# A nanobody against bacterial glutamate racemase

A tryptophan sits in a surface loop of bacterial glutamate racemase, beside helices that offer both aliphatic and charged side chains. This site is the target of a 115-residue nanobody. All structures and binding effects described here come from computation, and none has been measured in a laboratory.

Target sequence: MNNNSIGVFDSGLGGLTVLKEITSILPSENIVYFGDTARVPYGSRSKETVIKYTFQAINFLISKGVKAIVIACNTATARSLELAQAKYDIPIIGVIEAGARTAAYTTKNKVVGVIGTEGTINSKAYEGEIHKLDDRITIIGKACPLFVPIVEEGWANTEVAELTAKKYLEELQASNIDSLVLGCTHYPLLKKTINKVLEGKISLVNPARETAKDLKDVLTKNNLLNTNADKGGYYKYYVSDIPERFASIGKEFLNREITDIEQVEIQKY

Starting nanobody: QVQLQESGGGLVQAGGSLRLSCAVSGIDFSSAMMYWYRQAPGKQRELVAIIFQNGETVYADSAKGRFTISRDNTKNTVYLQMDNLKPEDTAVYYCNASVNRQQYWGQGTQVTVSS

Predicted starting complex, target first:
Amino acid sequence: MNNNSIGVFDSGLGGLTVLKEITSILPSENIVYFGDTARVPYGSRSKETVIKYTFQAINFLISKGVKAIVIACNTATARSLELAQAKYDIPIIGVIEAGARTAAYTTKNKVVGVIGTEGTINSKAYEGEIHKLDDRITIIGKACPLFVPIVEEGWANTEVAELTAKKYLEELQASNIDSLVLGCTHYPLLKKTINKVLEGKISLVNPARETAKDLKDVLTKNNLLNTNADKGGYYKYYVSDIPERFASIGKEFLNREITDIEQVEIQKY
Amino acid sequence: QVQLQESGGGLVQAGGSLRLSCAVSGIDFSSAMMYWYRQAPGKQRELVAIIFQNGETVYADSAKGRFTISRDNTKNTVYLQMDNLKPEDTAVYYCNASVNRQQYWGQGTQVTVSS
Repeated sequence: MNNNSIGVFDSGLGGLTVLKEITSILPSENIVYFGDTARVPYGSRSKETVIKYTFQAINFLISKGVKAIVIACNTATARSLELAQAKYDIPIIGVIEAGARTAAYTTKNKVVGVIGTEGTINSKAYEGEIHKLDDRITIIGKACPLFVPIVEEGWANTEVAELTAKKYLEELQASNIDSLVLGCTHYPLLKKTINKVLEGKISLVNPARETAKDLKDVLTKNNLLNTNADKGGYYKYYVSDIPERFASIGKEFLNREITDIEQVEIQKY
Repeated sequence: QVQLQESGGGLVQAGGSLRLSCAVSGIDFSSAMMYWYRQAPGKQRELVAIIFQNGETVYADSAKGRFTISRDNTKNTVYLQMDNLKPEDTAVYYCNASVNRQQYWGQGTQVTVSS
């Protein structure tokens, strides 16, 4: 039993979609969120840069006394999770295992699409995790680098988003997929647009809720759950760029006001 | 003190070409999503083309195959090359920049395509 915070790390704003699921499933837990808004996007960065940034974020969260860490960013999970788990003594989980498990259980025709950043898609991390569960599944990955900027500019439900989604998804539609993994924390905000373009014919897999369930299991197994409701449910946000922009846009992702937020010089960690 | 200044409009015969330019100052141009919109008389403003920070482009159906959007980050300028123009392309063309969820508009430039 432990009332220390859970650390949640994302490259930017999108990790709030994972945080939303965590607060729903674990409402008594305290949370420290770090969004690396000054150095986004991660998806086009080198593997070495993503690992460096992830370790700085983890070091920062550890400096806040967190009891466990969730790497919400798919790109950071894909590049860094195993190295982080080997280096640090506290539990660290990512989002790809949960997303892969859900996709493997959802597909009926064994043809699964995965959209994500270049870093996530090129890493083959989803293929690797899905094939551990069922090596007969065909996985078709598509990098969608325009989706993050579209979401962060508030355009997720616009003609801009629709035209861009048509461009990216046409290959996947031609490939007879029956399910599509939303392999970036920003992409749940495009769900309506993506469903519209796909005509509602393809099941969308959002890793965020299943990641929150995995976190609960990890906290339970390690006897780390906060059982004192009087000392729980507090959220502190840190960002590497302008806090006011994060708070303004972030409530769209979280469906909650963001009031306790601070800027951090992440490069010194 | 953000300024977007369109130029290059004018009168052209059907089948002809025009190149529009939009010079941008007062914002971080390399961080902006840049757009061309147009508005024909009595109609709503409609999207023509987008060029993103990374140089990728998206076109409305009416512009595909005939129009090309481009940007020059060294000159803080976005361009719209319009080929094989039709009378239906007659409109005021507007440059737009989106950065940090704020949009900035130019004054527009008239394009008139005569049959």

Residues are numbered sequentially along each chain, without an antibody numbering scheme. In the starting model, the nanobody's CDR2 lies across the target's L146, I150 and L163. CDR3 hydrogen-bonds to the target's E153, and both CDR1 and CDR3 reach the tryptophan, W155. Each mutant is built on the best design so far, the incumbent, and compared with it.

## 1. Q103->F

This CDR3 mutant is predicted to bind far more weakly than the starting design. The nanobody's Q103 rests against the target's W155, where phenylalanine might seem a natural partner, yet the mutant cannot be placed reliably on the target. The rigid ring may fit poorly in a space that suits a flexible amide. The starting design remains the incumbent.

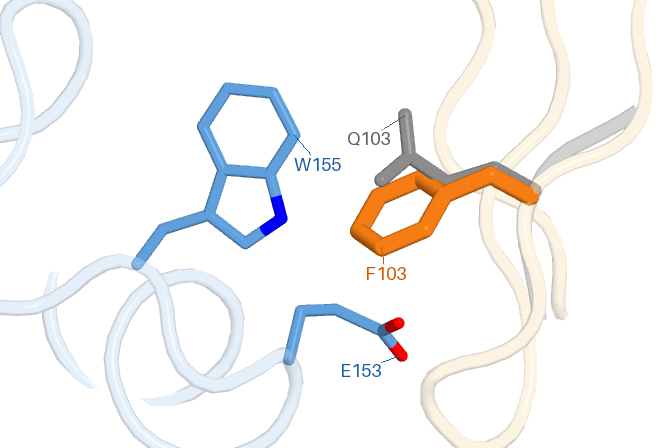
Q103->F is shown near E153 and W155, with the old side chain in gray, the new one in orange and target residues in blue. Here and below, any dashes link polar atoms that lie close in one sampled model; a bond that most other predictions lack is treated as absent in the text.

## 2. Q102->V

The mutant ranks higher and becomes the incumbent. Neither glutamine nor valine at this CDR3 position keeps in touch with the target, so the contacts do not explain the gain. Valine favors an extended backbone and may help to shape the loop.

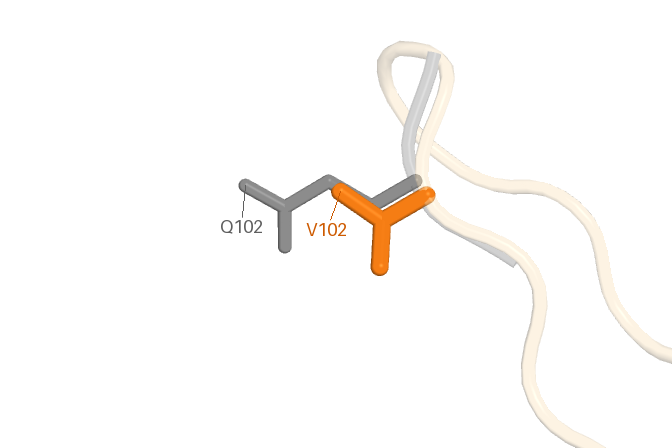
Q102->V is shown with no target residue near enough to draw.

## 3. M33->F + V99->S

This pair is predicted to bind more tightly, and both mutations are kept. In CDR1, M33 leans on the target's E153, whereas F33 meets P149 and W155, whose rings are good partners for an aromatic side chain. In CDR3, V99 only grazes E153, while S99 forms a backbone hydrogen bond with it. Either change could account for the gain.

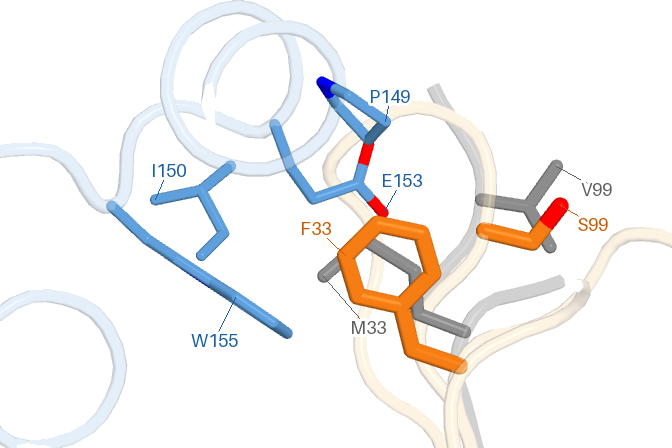
M33->F + V99->S is shown with the target's P149, I150, E153 and W155.

## 4. S98->M

Methionine at this CDR3 position ranks higher and is carried forward. The nanobody's S98 hydrogen-bonds to the target's E153 and touches W155; M98 lies against both without that bond. The nanobody's I50 now reaches W155 too, while S99 loses its backbone bond to E153. Better nonpolar cover for the tryptophan appears to outweigh the lost hydrogen bonds.

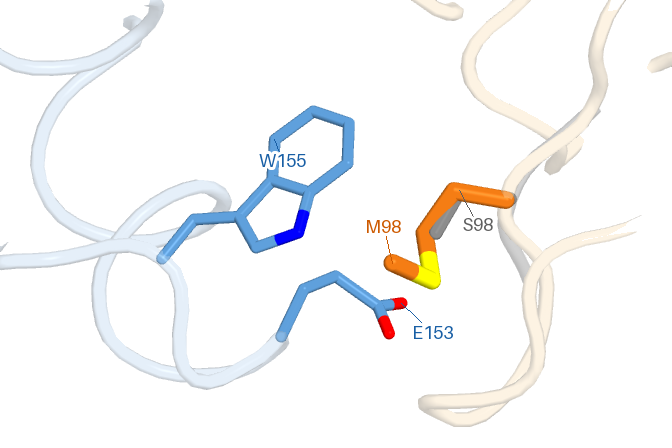
S98->M is shown beside the target's E153 and W155.

## 5. F33->I + T57->K

The mutant ranks far lower and is discarded. In the incumbent, F33 touches the target's P149, E153 and W155, and T57 in CDR2 makes a backbone hydrogen bond to K167. The mutant has no dependable modelled position. Isoleucine lacks the flat face of phenylalanine, and the new lysine might repel K167, but the two effects cannot be separated.

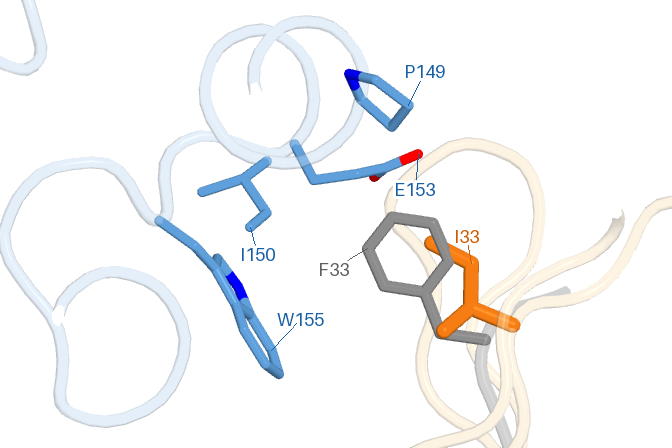
F33->I is shown among the target's P149, I150, E153 and W155.

## 6. I50->Y + F52->K

Predicted binding is much weaker with these CDR2 mutations, and neither is retained. The nanobody's I50 contacts the target's W155 and V160, while F52 covers L146, I150 and V160. No convincing arrangement emerges for the mutant. Tyrosine may crowd this hydrophobic patch, and lysine would bring a charge that is costly to bury.

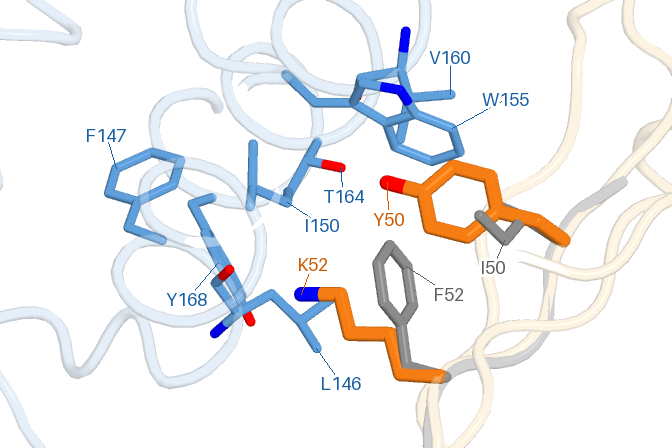
I50->Y + F52->K is laid onto the earlier design's pose, near target residues including L146, I150, W155 and V160.

## 7. Q53->R + Y59->V

This CDR2 pair ranks far below the incumbent, which stands. The nanobody's Q53 merely brushes the target's P149, and Y59 does the same with L163. Such light contacts do not explain why the mutant's placement becomes uncertain. One or both residues may support the shape of the loop.

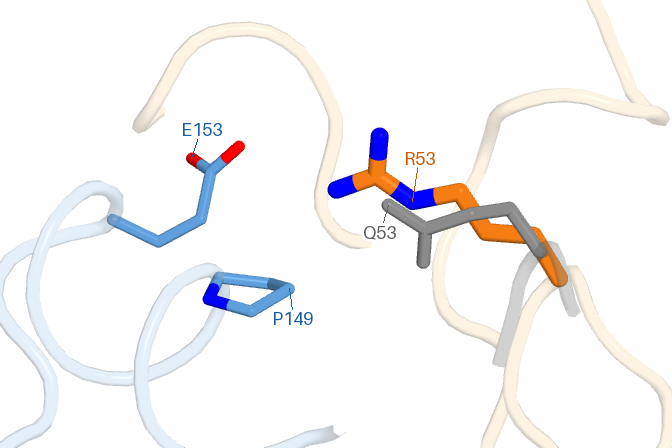
Q53->R is shown near the target's P149 and E153.

## 8. V58->T + R101->E

The mutant is predicted to bind far more weakly and is set aside. V58 in CDR2 sits against the target's L163 and T164. R101 in CDR3 forms a salt bridge with E252, hydrogen-bonds to the backbone of E152 and, through its own backbone, to E153. It also lies along E153 and I249, despite the like charge of the target's R245 nearby.

The mutant yields no trustworthy complex. Glutamate probably suits these acidic surroundings poorly, although the hydroxyl added at position 58 could also contribute.

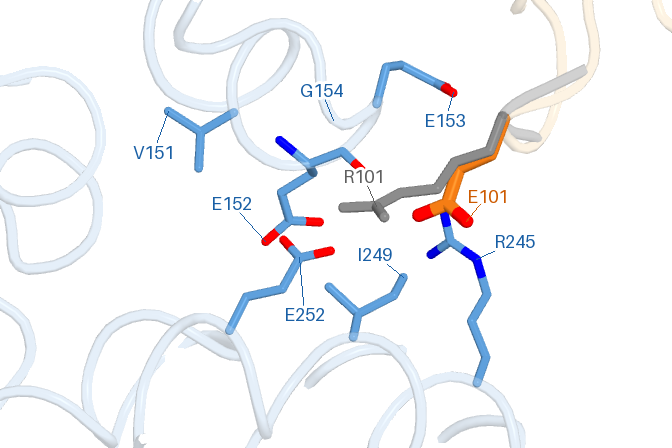
R101->E is superimposed on the earlier design's pose, near target residues including E152, E153, R245, I249 and E252.

## 9. R101->Y

Tyrosine also ranks far lower, so arginine stays. With position 101 changed alone, the model again fails to settle on a binding mode. Tyrosine offers bulk and a hydrogen-bond donor, but it cannot reproduce the salt bridge to the target's E252. Size alone seems insufficient.

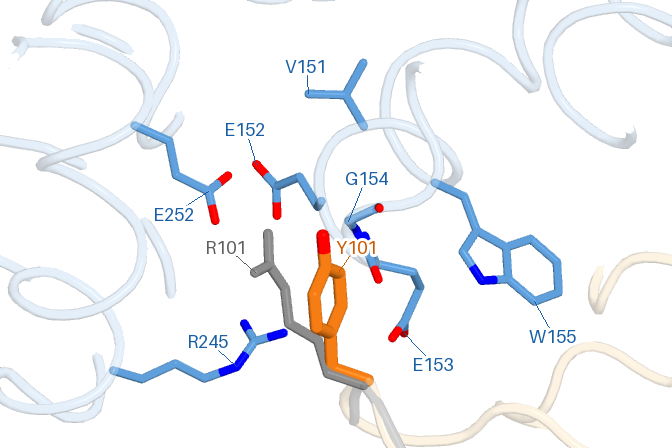
R101->Y is laid onto the earlier design's pose, near target residues including E152, E153, R245 and E252.

## 10. F52->R + N54->Q

Much weaker binding is predicted, and the incumbent is unchanged. The nanobody's F52 spans the target's L146, I150 and V160, while N54 just skims P145 and L146. The mutant's orientation is unresolved. Arginine, like lysine earlier, would put a charge on a nonpolar surface, though the accompanying mutation leaves the cause open.

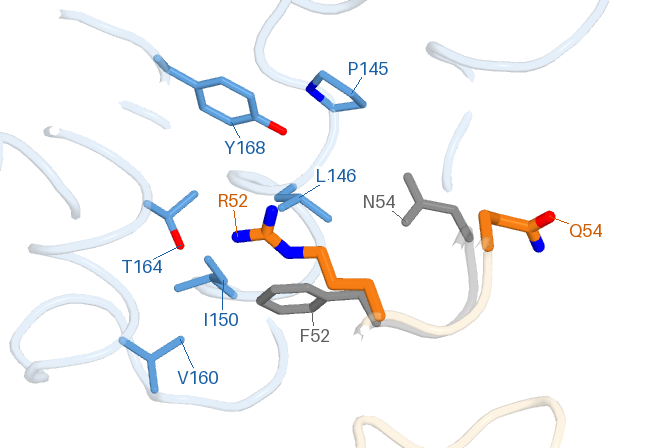
F52->R + N54->Q is overlaid on the earlier design's pose, near target residues including P145, L146, I150 and V160.

## 11. R101->N

This mutant falls far lower in rank and is dropped. It too lacks a reliable placement. Asparagine can donate hydrogen bonds, but it is short and neutral. Taken with glutamate and tyrosine, it suggests that both reach and positive charge matter for linking the target's E152 backbone with E252.

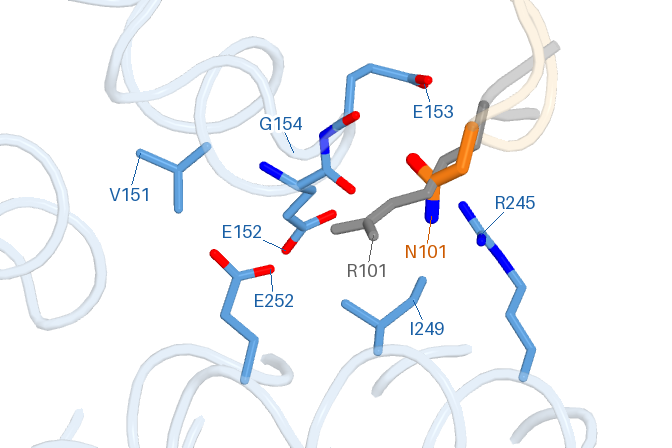
R101->N is shown near target residues including E152, E153, I249 and E252.

## 12. F52->L

Leucine is predicted to bind far more weakly, and phenylalanine is retained. Even this conservative change leaves no credible model of the complex. Unwanted charge therefore cannot be the whole explanation at position 52. The broad ring probably bridges the target's L146, I150 and V160 in a way that leucine, lysine and arginine do not.

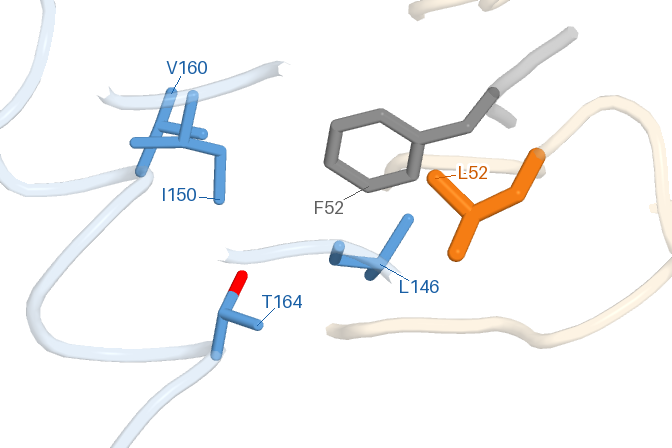
F52->L is shown with the target's L146, I150, V160 and T164.

## 13. N54->G + E56->Q

The pair ranks much lower and is not adopted. In CDR2, G54 gives up the faint contact of N54 with the target's P145 and L146. Q56 still touches L146 but lacks the salt bridge to K167 and the hydrogen bond to Y168 made by E56. Elsewhere, the nanobody's framework residue L47 reaches V160, and I50 leaves W155. Lost polar contacts or a looser loop could be responsible; this mutant alone cannot distinguish them.

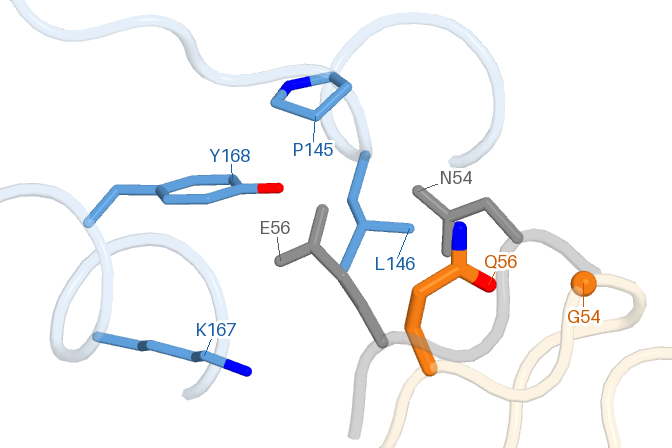
N54->G + E56->Q is shown near the target's P145, L146, K167 and Y168.

## 14. Y35->V + E56->Q

Tighter binding is predicted, and this mutant becomes the incumbent. In CDR1, Y35 rests on the target's W155, whereas the smaller V35 only grazes V160. Q56 again keeps L146 and forgoes the bonds to K167 and Y168.

The surrounding contacts shift. The nanobody's L47 and M98 gain contact with V160, and Q103 with W155, while I50 parts from W155, V58 from T164 and M98 from E153. Removing the tyrosine may let its neighbors settle closer to the target.

Because E56->Q also appears in the previous mutant, its lost bonds are evidently dispensable in at least one setting. That casts suspicion on N54->G for the earlier drop, although neither mutation here is tested alone.

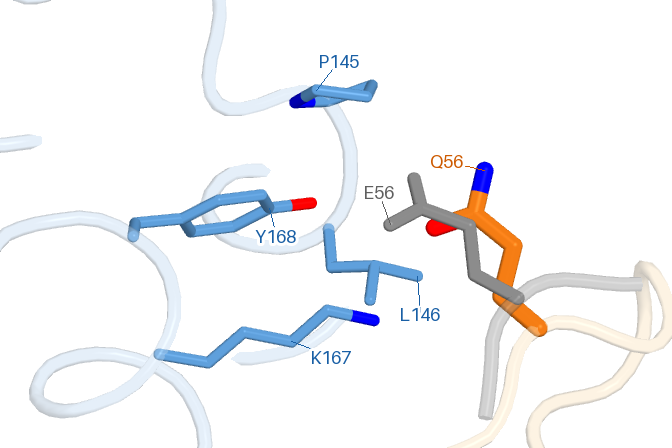
E56->Q is shown near the target's P145, L146, K167 and Y168.

## The resulting design

The best design overall carries M33->F + Y35->V + E56->Q + S98->M + V99->S + Q102->V. It ranks far higher than the starting nanobody, and its interface is modelled with confidence.

Final nanobody: QVQLQESGGGLVQAGGSLRLSCAVSGIDFSSAFMVWYRQAPGKQRELVAIIFQNGQTVYADSAKGRFTISRDNTKNTVYLQMDNLKPEDTAVYYCNAMSNRVQYWGQGTQVTVSS

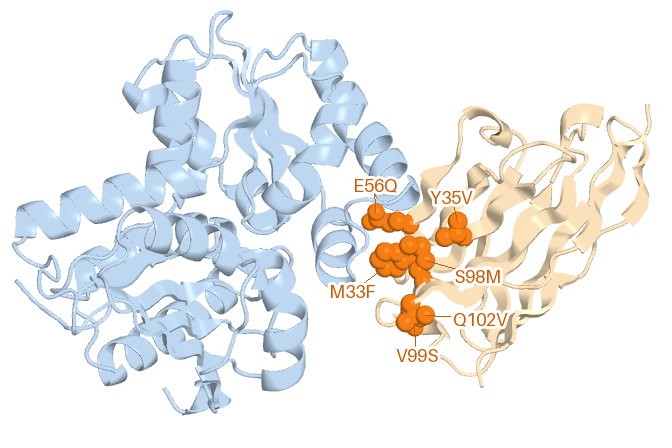
The final complex shows the target in pale blue, the nanobody in pale orange and the side chains changed from the start as orange spheres.

## What the target wants from a binder

The predictions favor close nonpolar cover of the target's W155 and the neighboring helical surface. The nanobody's F33, M98 and Q103 surround the tryptophan with an aromatic ring, a flexible thioether and an amide. F52 spans L146, I150 and V160, while the aliphatic L47, I50 and V58 together cover V160 and L163.

Among polar contacts, the predictions favor arginine at the nanobody's position 101, reaching the target's E252 and the backbone of E152. The backbone bond from T57 to K167 persists, but the salt bridge from position 56 is optional when position 35 is valine. Valine is also preferred to glutamine at 102, away from the target.

The clearest changes to avoid are leucine at 52, phenylalanine at 103 and neutral replacements such as tyrosine or asparagine at 101. Evidence from paired mutations also argues, less firmly, against positive charge at 52, negative charge at 101 and glycine at 54.